Mutations in an antibody Fv modelled against a nucleotidyltransferase

The target is a nucleotidyltransferase from Bacteroides reticulotermitis, possibly a single domain of it.

Target sequence: MDKSKMKLITKLFEDIIEFNATHATDLFFGYCPHIRAVWFRGFAGGWNYKNDSPDLDFTFYYDGALASNPEKLNEVYKYMEDSK

Starting Fv, numbered sequentially along each chain: VH: EVQLQESGPSLVKPSQTLSLTCSVTGDSITNRFWSWIRKFPGNKLEYMGYISQLGFTYYHPSLKSRISITRDTSKNQHYLQLSSVTTEDTATYYCANRIPRYWGEGTLVTVSA VL: DIVLTQSPATLSVTPGDSVSLSCRASQSVSTKLHWYQQKSHESPRLLIKYATQSMSGIPSRFSGSGSGTDFTLSINSVETEDFGMYFCQQSLTDPLTFGGGTKLEIK

All structures here are computed, and every effect on binding is a prediction drawn from them, not a measurement.

1. Heavy p.Arg98Gln is predicted to weaken binding greatly relative to the parent, the best design so far. In CDR-H3, Arg98 forms a salt bridge with target Asp82 and rests against target Lys78 despite their like charges. Neutral glutamine yields no reliable model of the complex, suggesting that the charge pair helps anchor the Fv.

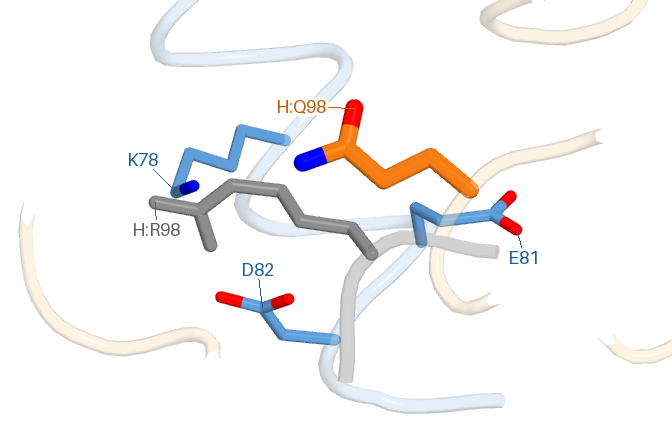
Heavy p.Arg98Gln near target Lys78, Glu81 and Asp82, with the old side chain gray, the new one orange and target residues blue. Throughout, dashed lines are the polar contacts of just the one model drawn; the discussion ignores those that don't recur across predictions.

2. Heavy p.Leu54Asp + light p.Tyr50Leu underperforms in silico. Heavy Leu54, in CDR-H2, lies against target Leu73, Asn74 and Tyr77, a largely nonpolar surface that aspartate only grazes, at Tyr77. Light Tyr50, in CDR-L2, contacts target Asp82 and hydrogen-bonds to its backbone, whereas leucine finds no lasting partner. Hydrogen bonds from heavy Ser52 to target Asn74 and heavy Asn97 to target Glu81 also disappear. This round cannot apportion the loss between the mutations.

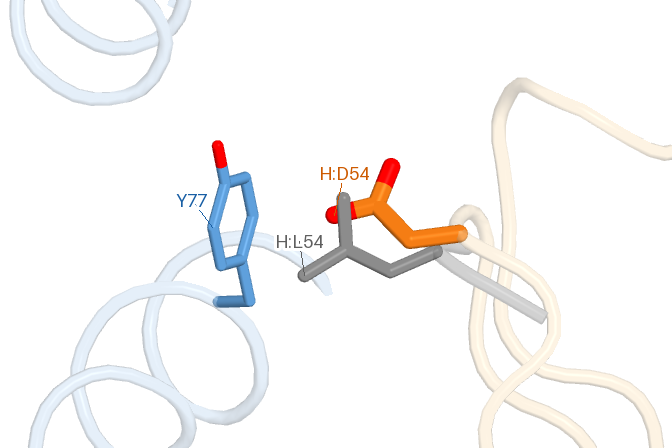
Heavy p.Leu54Asp beside target Tyr77, with the old binder superposed on the new pose.

3. Heavy p.Phe56Lys is predicted to be very harmful. The CDR-H2 ring covers target Pro70, Glu71 and Asn74, while lysine keeps only Glu71, with which it forms a salt bridge. The Fv shifts, and heavy Tyr50 loses its hydrogen bond to target Lys78. An exposed ion pair seems a poor exchange for broad packing.

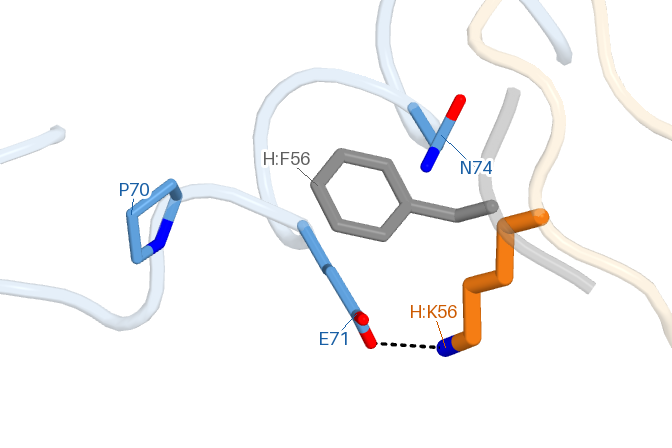
Heavy p.Phe56Lys with target Pro70, Glu71 and Asn74.

4. With light p.Asp94Arg, predicted binding weakens sharply. Asp94 in CDR-L3 forms a salt bridge with target Lys78, and the arginine variant has no dependable docked position. Reversing the charge probably turns attraction into repulsion.

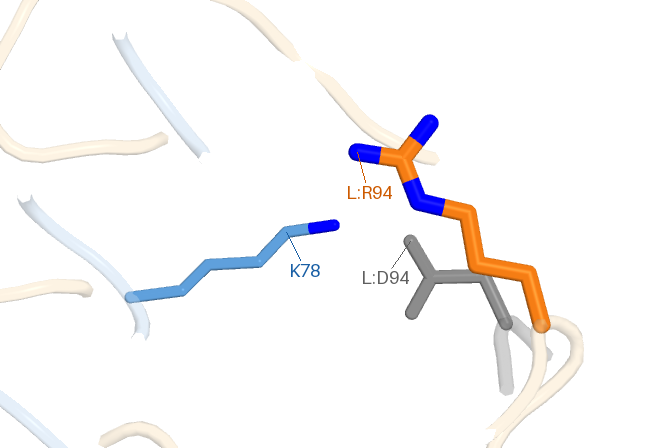
Light p.Asp94Arg near target Lys78, with the variant superposed on the parent's pose.

5. Heavy p.Asn31Gln is predicted to be harmless but brings no gain, so the parent stands. Both residues at this CDR-H1 position hydrogen-bond to target Lys84 through their backbone, which presumably makes side-chain length unimportant.

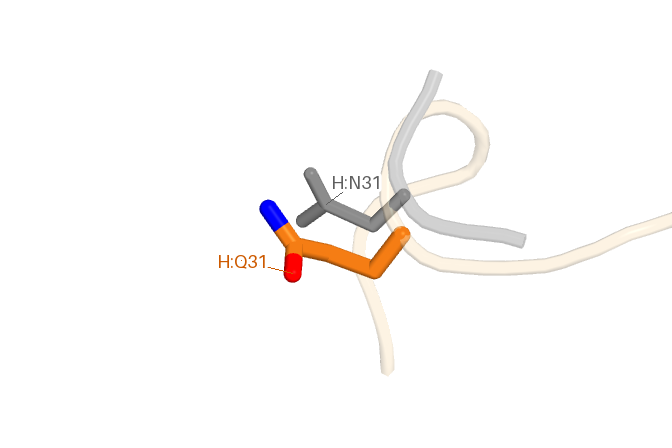
Heavy p.Asn31Gln, with no target residue close enough to be drawn.

6. Light p.Leu96Tyr is predicted to strengthen binding and becomes the parent. Leucine at this CDR-L3 position has no persistent target contact, but the longer, polar tyrosine hydrogen-bonds to target Lys78. The Fv also resettles: heavy Arg98 gains a salt bridge with target Glu81, heavy Phe33 reaches target Asn74, and heavy Phe56 trades Asn74 for target Leu8. Heavy Asn31 and Arg32 lose their contacts with target Lys84 and Glu81, respectively. The benefit may owe as much to this rearrangement as to the new bond.

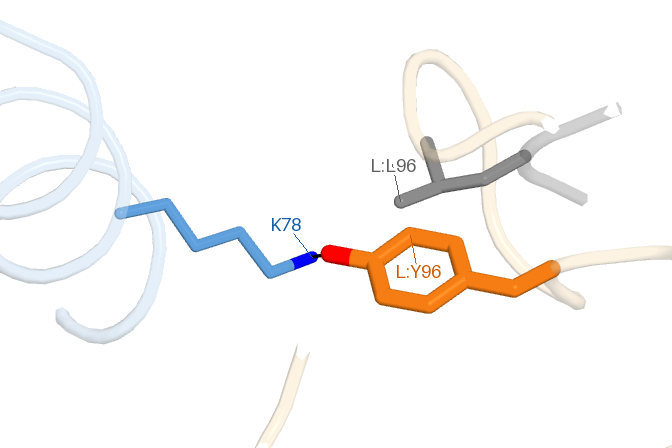
Light p.Leu96Tyr with target Lys78.

7. Heavy p.Arg98Tyr underperforms badly in silico. Arginine now bridges both target Glu81 and Asp82, and with tyrosine the complex cannot be modelled convincingly. Like glutamine, tyrosine can donate hydrogen bonds but is uncharged, so these neighbouring acids appear to call for a cation.

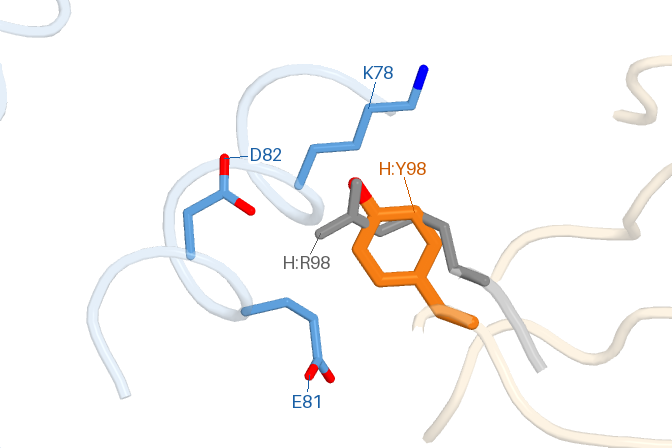
Heavy p.Arg98Tyr with target Lys78, Glu81 and Asp82.

8. Heavy p.Gln53Ile leaves predicted binding essentially unchanged and is not kept. Either side chain at this CDR-H2 position leans on target Tyr77, implying that the contact needs some hydrocarbon surface but not the amide.

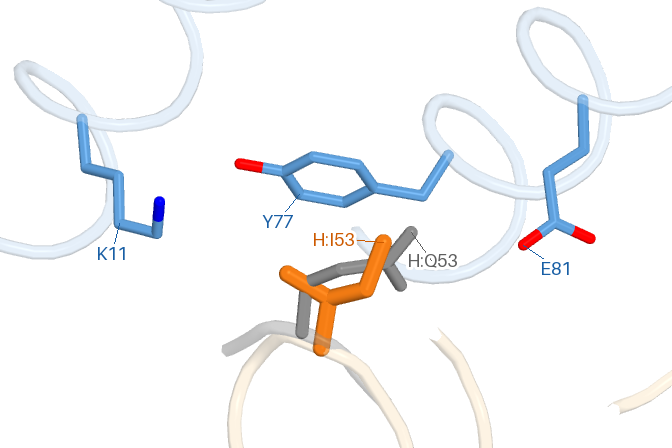
Heavy p.Gln53Ile among target Lys11, Tyr77 and Glu81.

9. A large weakening of binding is predicted for heavy p.Phe33Asn. The CDR-H1 ring spans target Asn74, Tyr77 and Lys78, and asparagine replaces all this with a hydrogen bond to target Glu81. Heavy Leu54 gains target Asn74, but it and heavy Phe56 leave target Leu8, and heavy Tyr50 no longer presses on Lys78. The ring probably seats the surrounding residues as well as itself.

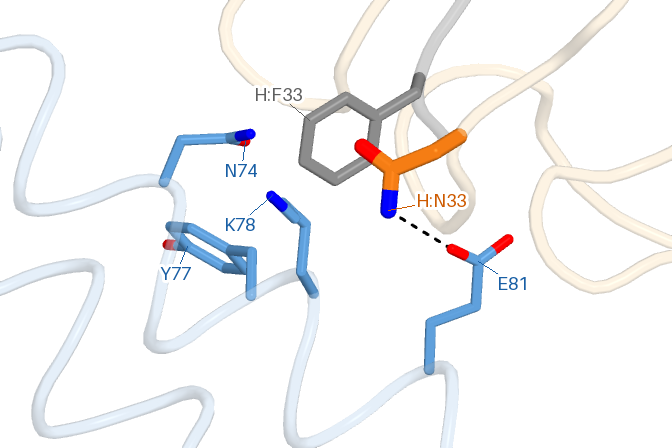
Heavy p.Phe33Asn with target Asn74, Tyr77, Lys78 and Glu81.

10. Heavy p.Ser52Leu is predicted to be severely harmful. The small CDR-H2 serine hydrogen-bonds to target Asn74, while the leucine variant finds no trustworthy binding mode. Leucine lacks the hydroxyl and may also be too bulky for the space.

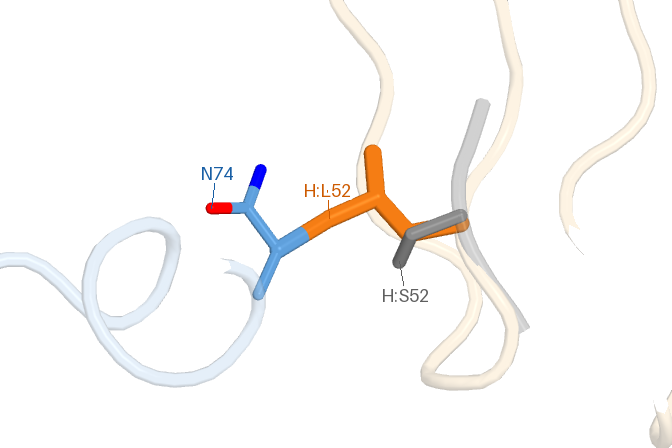
Heavy p.Ser52Leu beside target Asn74.

11. Heavy p.Gln53Val + light p.Asp94Glu outperforms in silico, and both mutations pass into the parent. Valine preserves the contact with target Tyr77. The longer glutamate keeps the salt bridge with target Lys78 without aspartate's close approach to the like-charged target Glu75. Heavy Arg98 adds packing against target Glu81, while heavy Tyr50 gives up its packing against Lys78. Reduced repulsion is a plausible explanation, but neither mutation is tested alone.

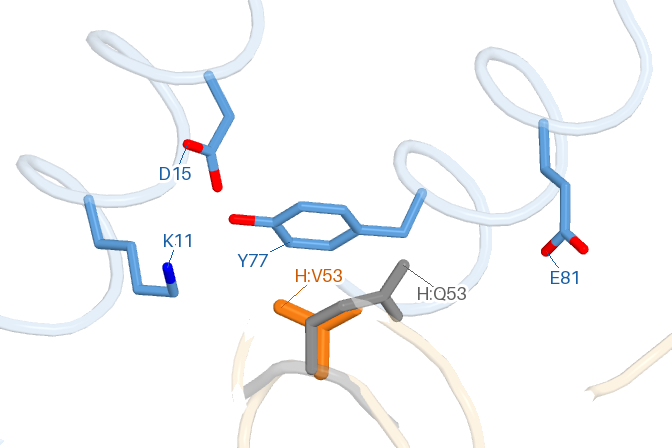
Heavy p.Gln53Val among target Lys11, Asp15, Tyr77 and Glu81.

12. Light p.Tyr96Asn is predicted to weaken binding. In this parent the tyrosine merely brushes target Lys78, and asparagine makes no sustained target contact. So small a difference hardly explains the result. Since leucine also fares worse than tyrosine, the ring may help by filling space or supporting nearby loops.

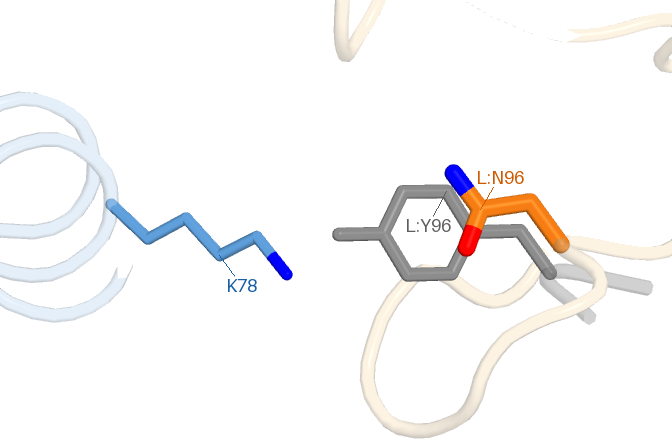
Light p.Tyr96Asn near target Lys78.

13. Heavy p.Ser52Val + heavy p.Phe56Trp is predicted to be harmful. Valine touches target Asn74 but cannot reproduce serine's hydrogen bond. Tryptophan retains target Leu8, Pro70 and Glu71 and extends to Asn74, from which heavy Phe33 withdraws. The lost hydroxyl would fit the result of round 10, although crowding by the larger ring could also contribute.

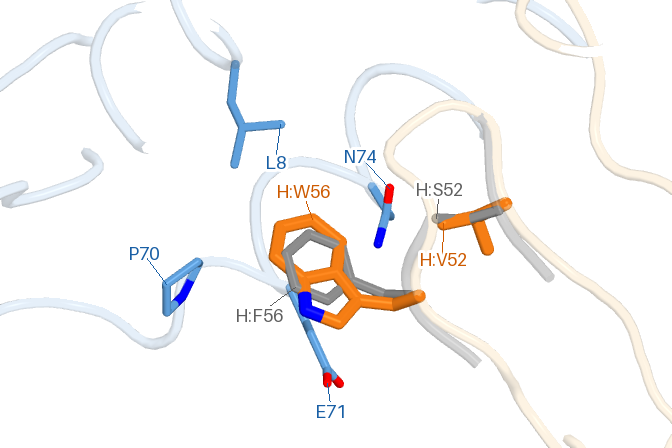
Heavy p.Ser52Val + heavy p.Phe56Trp with target Leu8, Pro70, Glu71 and Asn74.

14. Light p.Glu94Tyr falls far below the parent in silico. The salt bridge with target Lys78 goes, and tyrosine settles on no other target residue. Heavy Tyr58 gains hydrogen bonds to target Glu71 and Asn74, but heavy Phe56 loses target Leu8 and heavy Arg98 its packing against target Glu81. Taken with round 4, this suggests that the position needs a negative charge, and that avoiding a positive one is not enough.

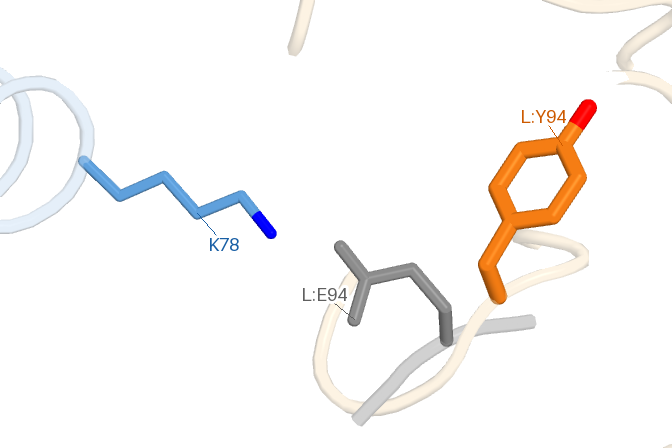
Light p.Glu94Tyr near target Lys78.

15. For heavy p.Phe33Tyr, weaker binding is predicted. The ring stays on target Tyr77 and Lys78, while packing against target Asn74 gives way to a hydrogen bond with that residue's backbone. Heavy Thr30 also gains a backbone hydrogen bond to target Lys11. These contacts do not account for the decline, though burying a hydroxyl may cost more than the bonds return.

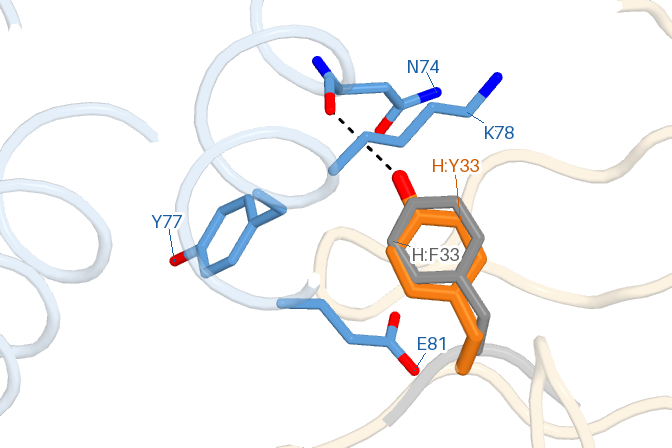
Heavy p.Phe33Tyr with target Asn74, Tyr77, Lys78 and Glu81.

16. Heavy p.Phe33Asp is predicted to weaken binding drastically. Aspartate abandons target Asn74, Tyr77 and Lys78, and although its backbone hydrogen-bonds to target Glu81, its charge sits unfavourably near that acid. Heavy Arg32 takes over the packing against Glu81 from heavy Arg98, and heavy Leu54 and Phe56 again leave target Leu8, with Leu54 picking up Asn74. Because neutral asparagine also fares very poorly, the missing ring is probably the main cause.

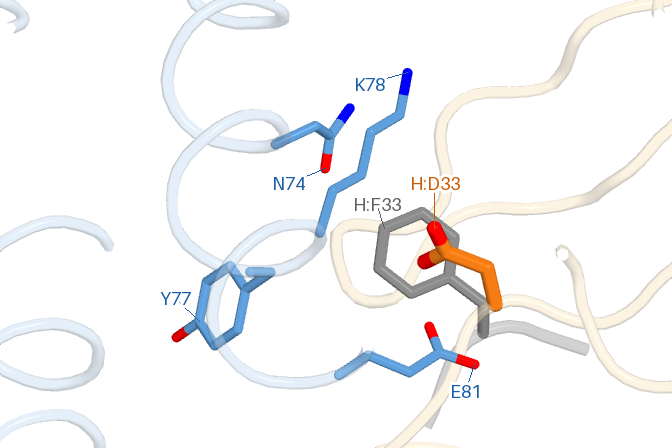
Heavy p.Phe33Asp with target Asn74, Tyr77, Lys78 and Glu81.

17. Light p.Tyr50Leu is predicted to be helpful and is carried forward. Leucine keeps tyrosine's packing against target Asp82 and gives up the hydrogen bond, so the contacts at this position do not explain the gain. A smaller residue may leave the acid more accessible to basic side chains. The result points to heavy p.Leu54Asp as the liability in round 2, although the parent has changed since then.

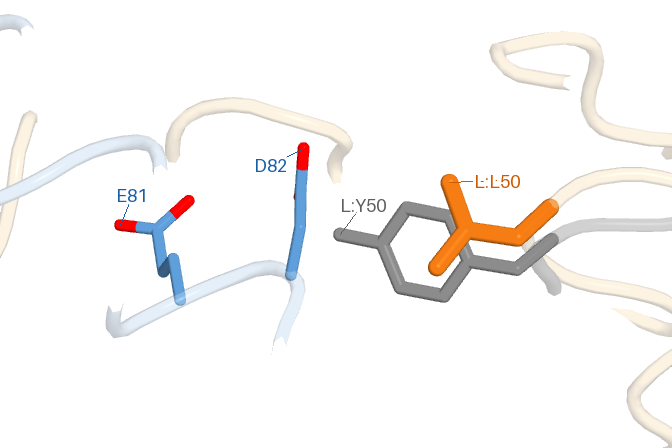
Light p.Tyr50Leu with target Glu81 and Asp82.

The best design overall carries heavy p.Gln53Val + light p.Tyr50Leu + light p.Asp94Glu + light p.Leu96Tyr. It far outperforms the starting Fv in silico, and its interface is modelled with confidence.

Its sequence: VH: EVQLQESGPSLVKPSQTLSLTCSVTGDSITNRFWSWIRKFPGNKLEYMGYISVLGFTYYHPSLKSRISITRDTSKNQHYLQLSSVTTEDTATYYCANRIPRYWGEGTLVTVSA VL: DIVLTQSPATLSVTPGDSVSLSCRASQSVSTKLHWYQQKSHESPRLLIKLATQSMSGIPSRFSGSGSGTDFTLSINSVETEDFGMYFCQQSLTEPYTFGGGTKLEIK

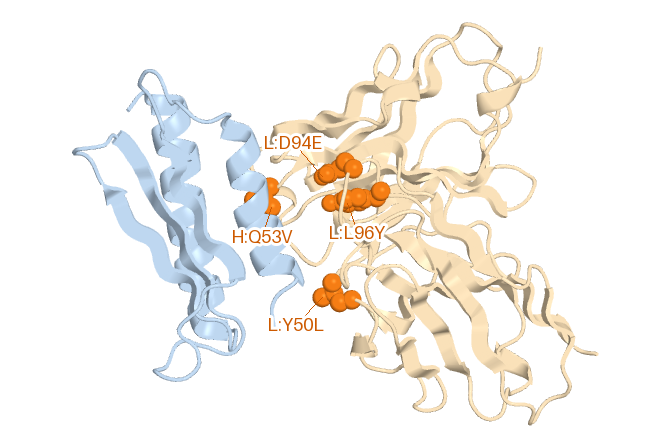
The final complex, with the target pale blue, the binder pale orange and side chains that differ from the start as orange spheres.

Against this target, the predictions favor complementary charges beside a closely fitted nonpolar patch. Target Glu81 and Asp82 want a cation, supplied by heavy Arg98 and joined at Asp82 by light Lys32, while target Lys78 wants an acid at light 94. The patch is best served by phenylalanine at heavy 33 over target Asn74, Tyr77 and Lys78, leucine at heavy 54 against target Leu8, Leu73 and Tyr77, and phenylalanine at heavy 56 against target Leu8, Pro70 and Glu71. Target Asn74 suits a small hydrogen-bonding partner, serine at heavy 52. Tyrosine is favored at light 96 and, in the final setting, leucine at light 50, while heavy 31 and 53 tolerate the changes tried.

The predictions argue against removing or reversing the charge at heavy 98 or light 94, enlarging heavy 52, and replacing the patch's nonpolar residues with polar or charged ones, even when the exchange offers a new hydrogen bond or salt bridge.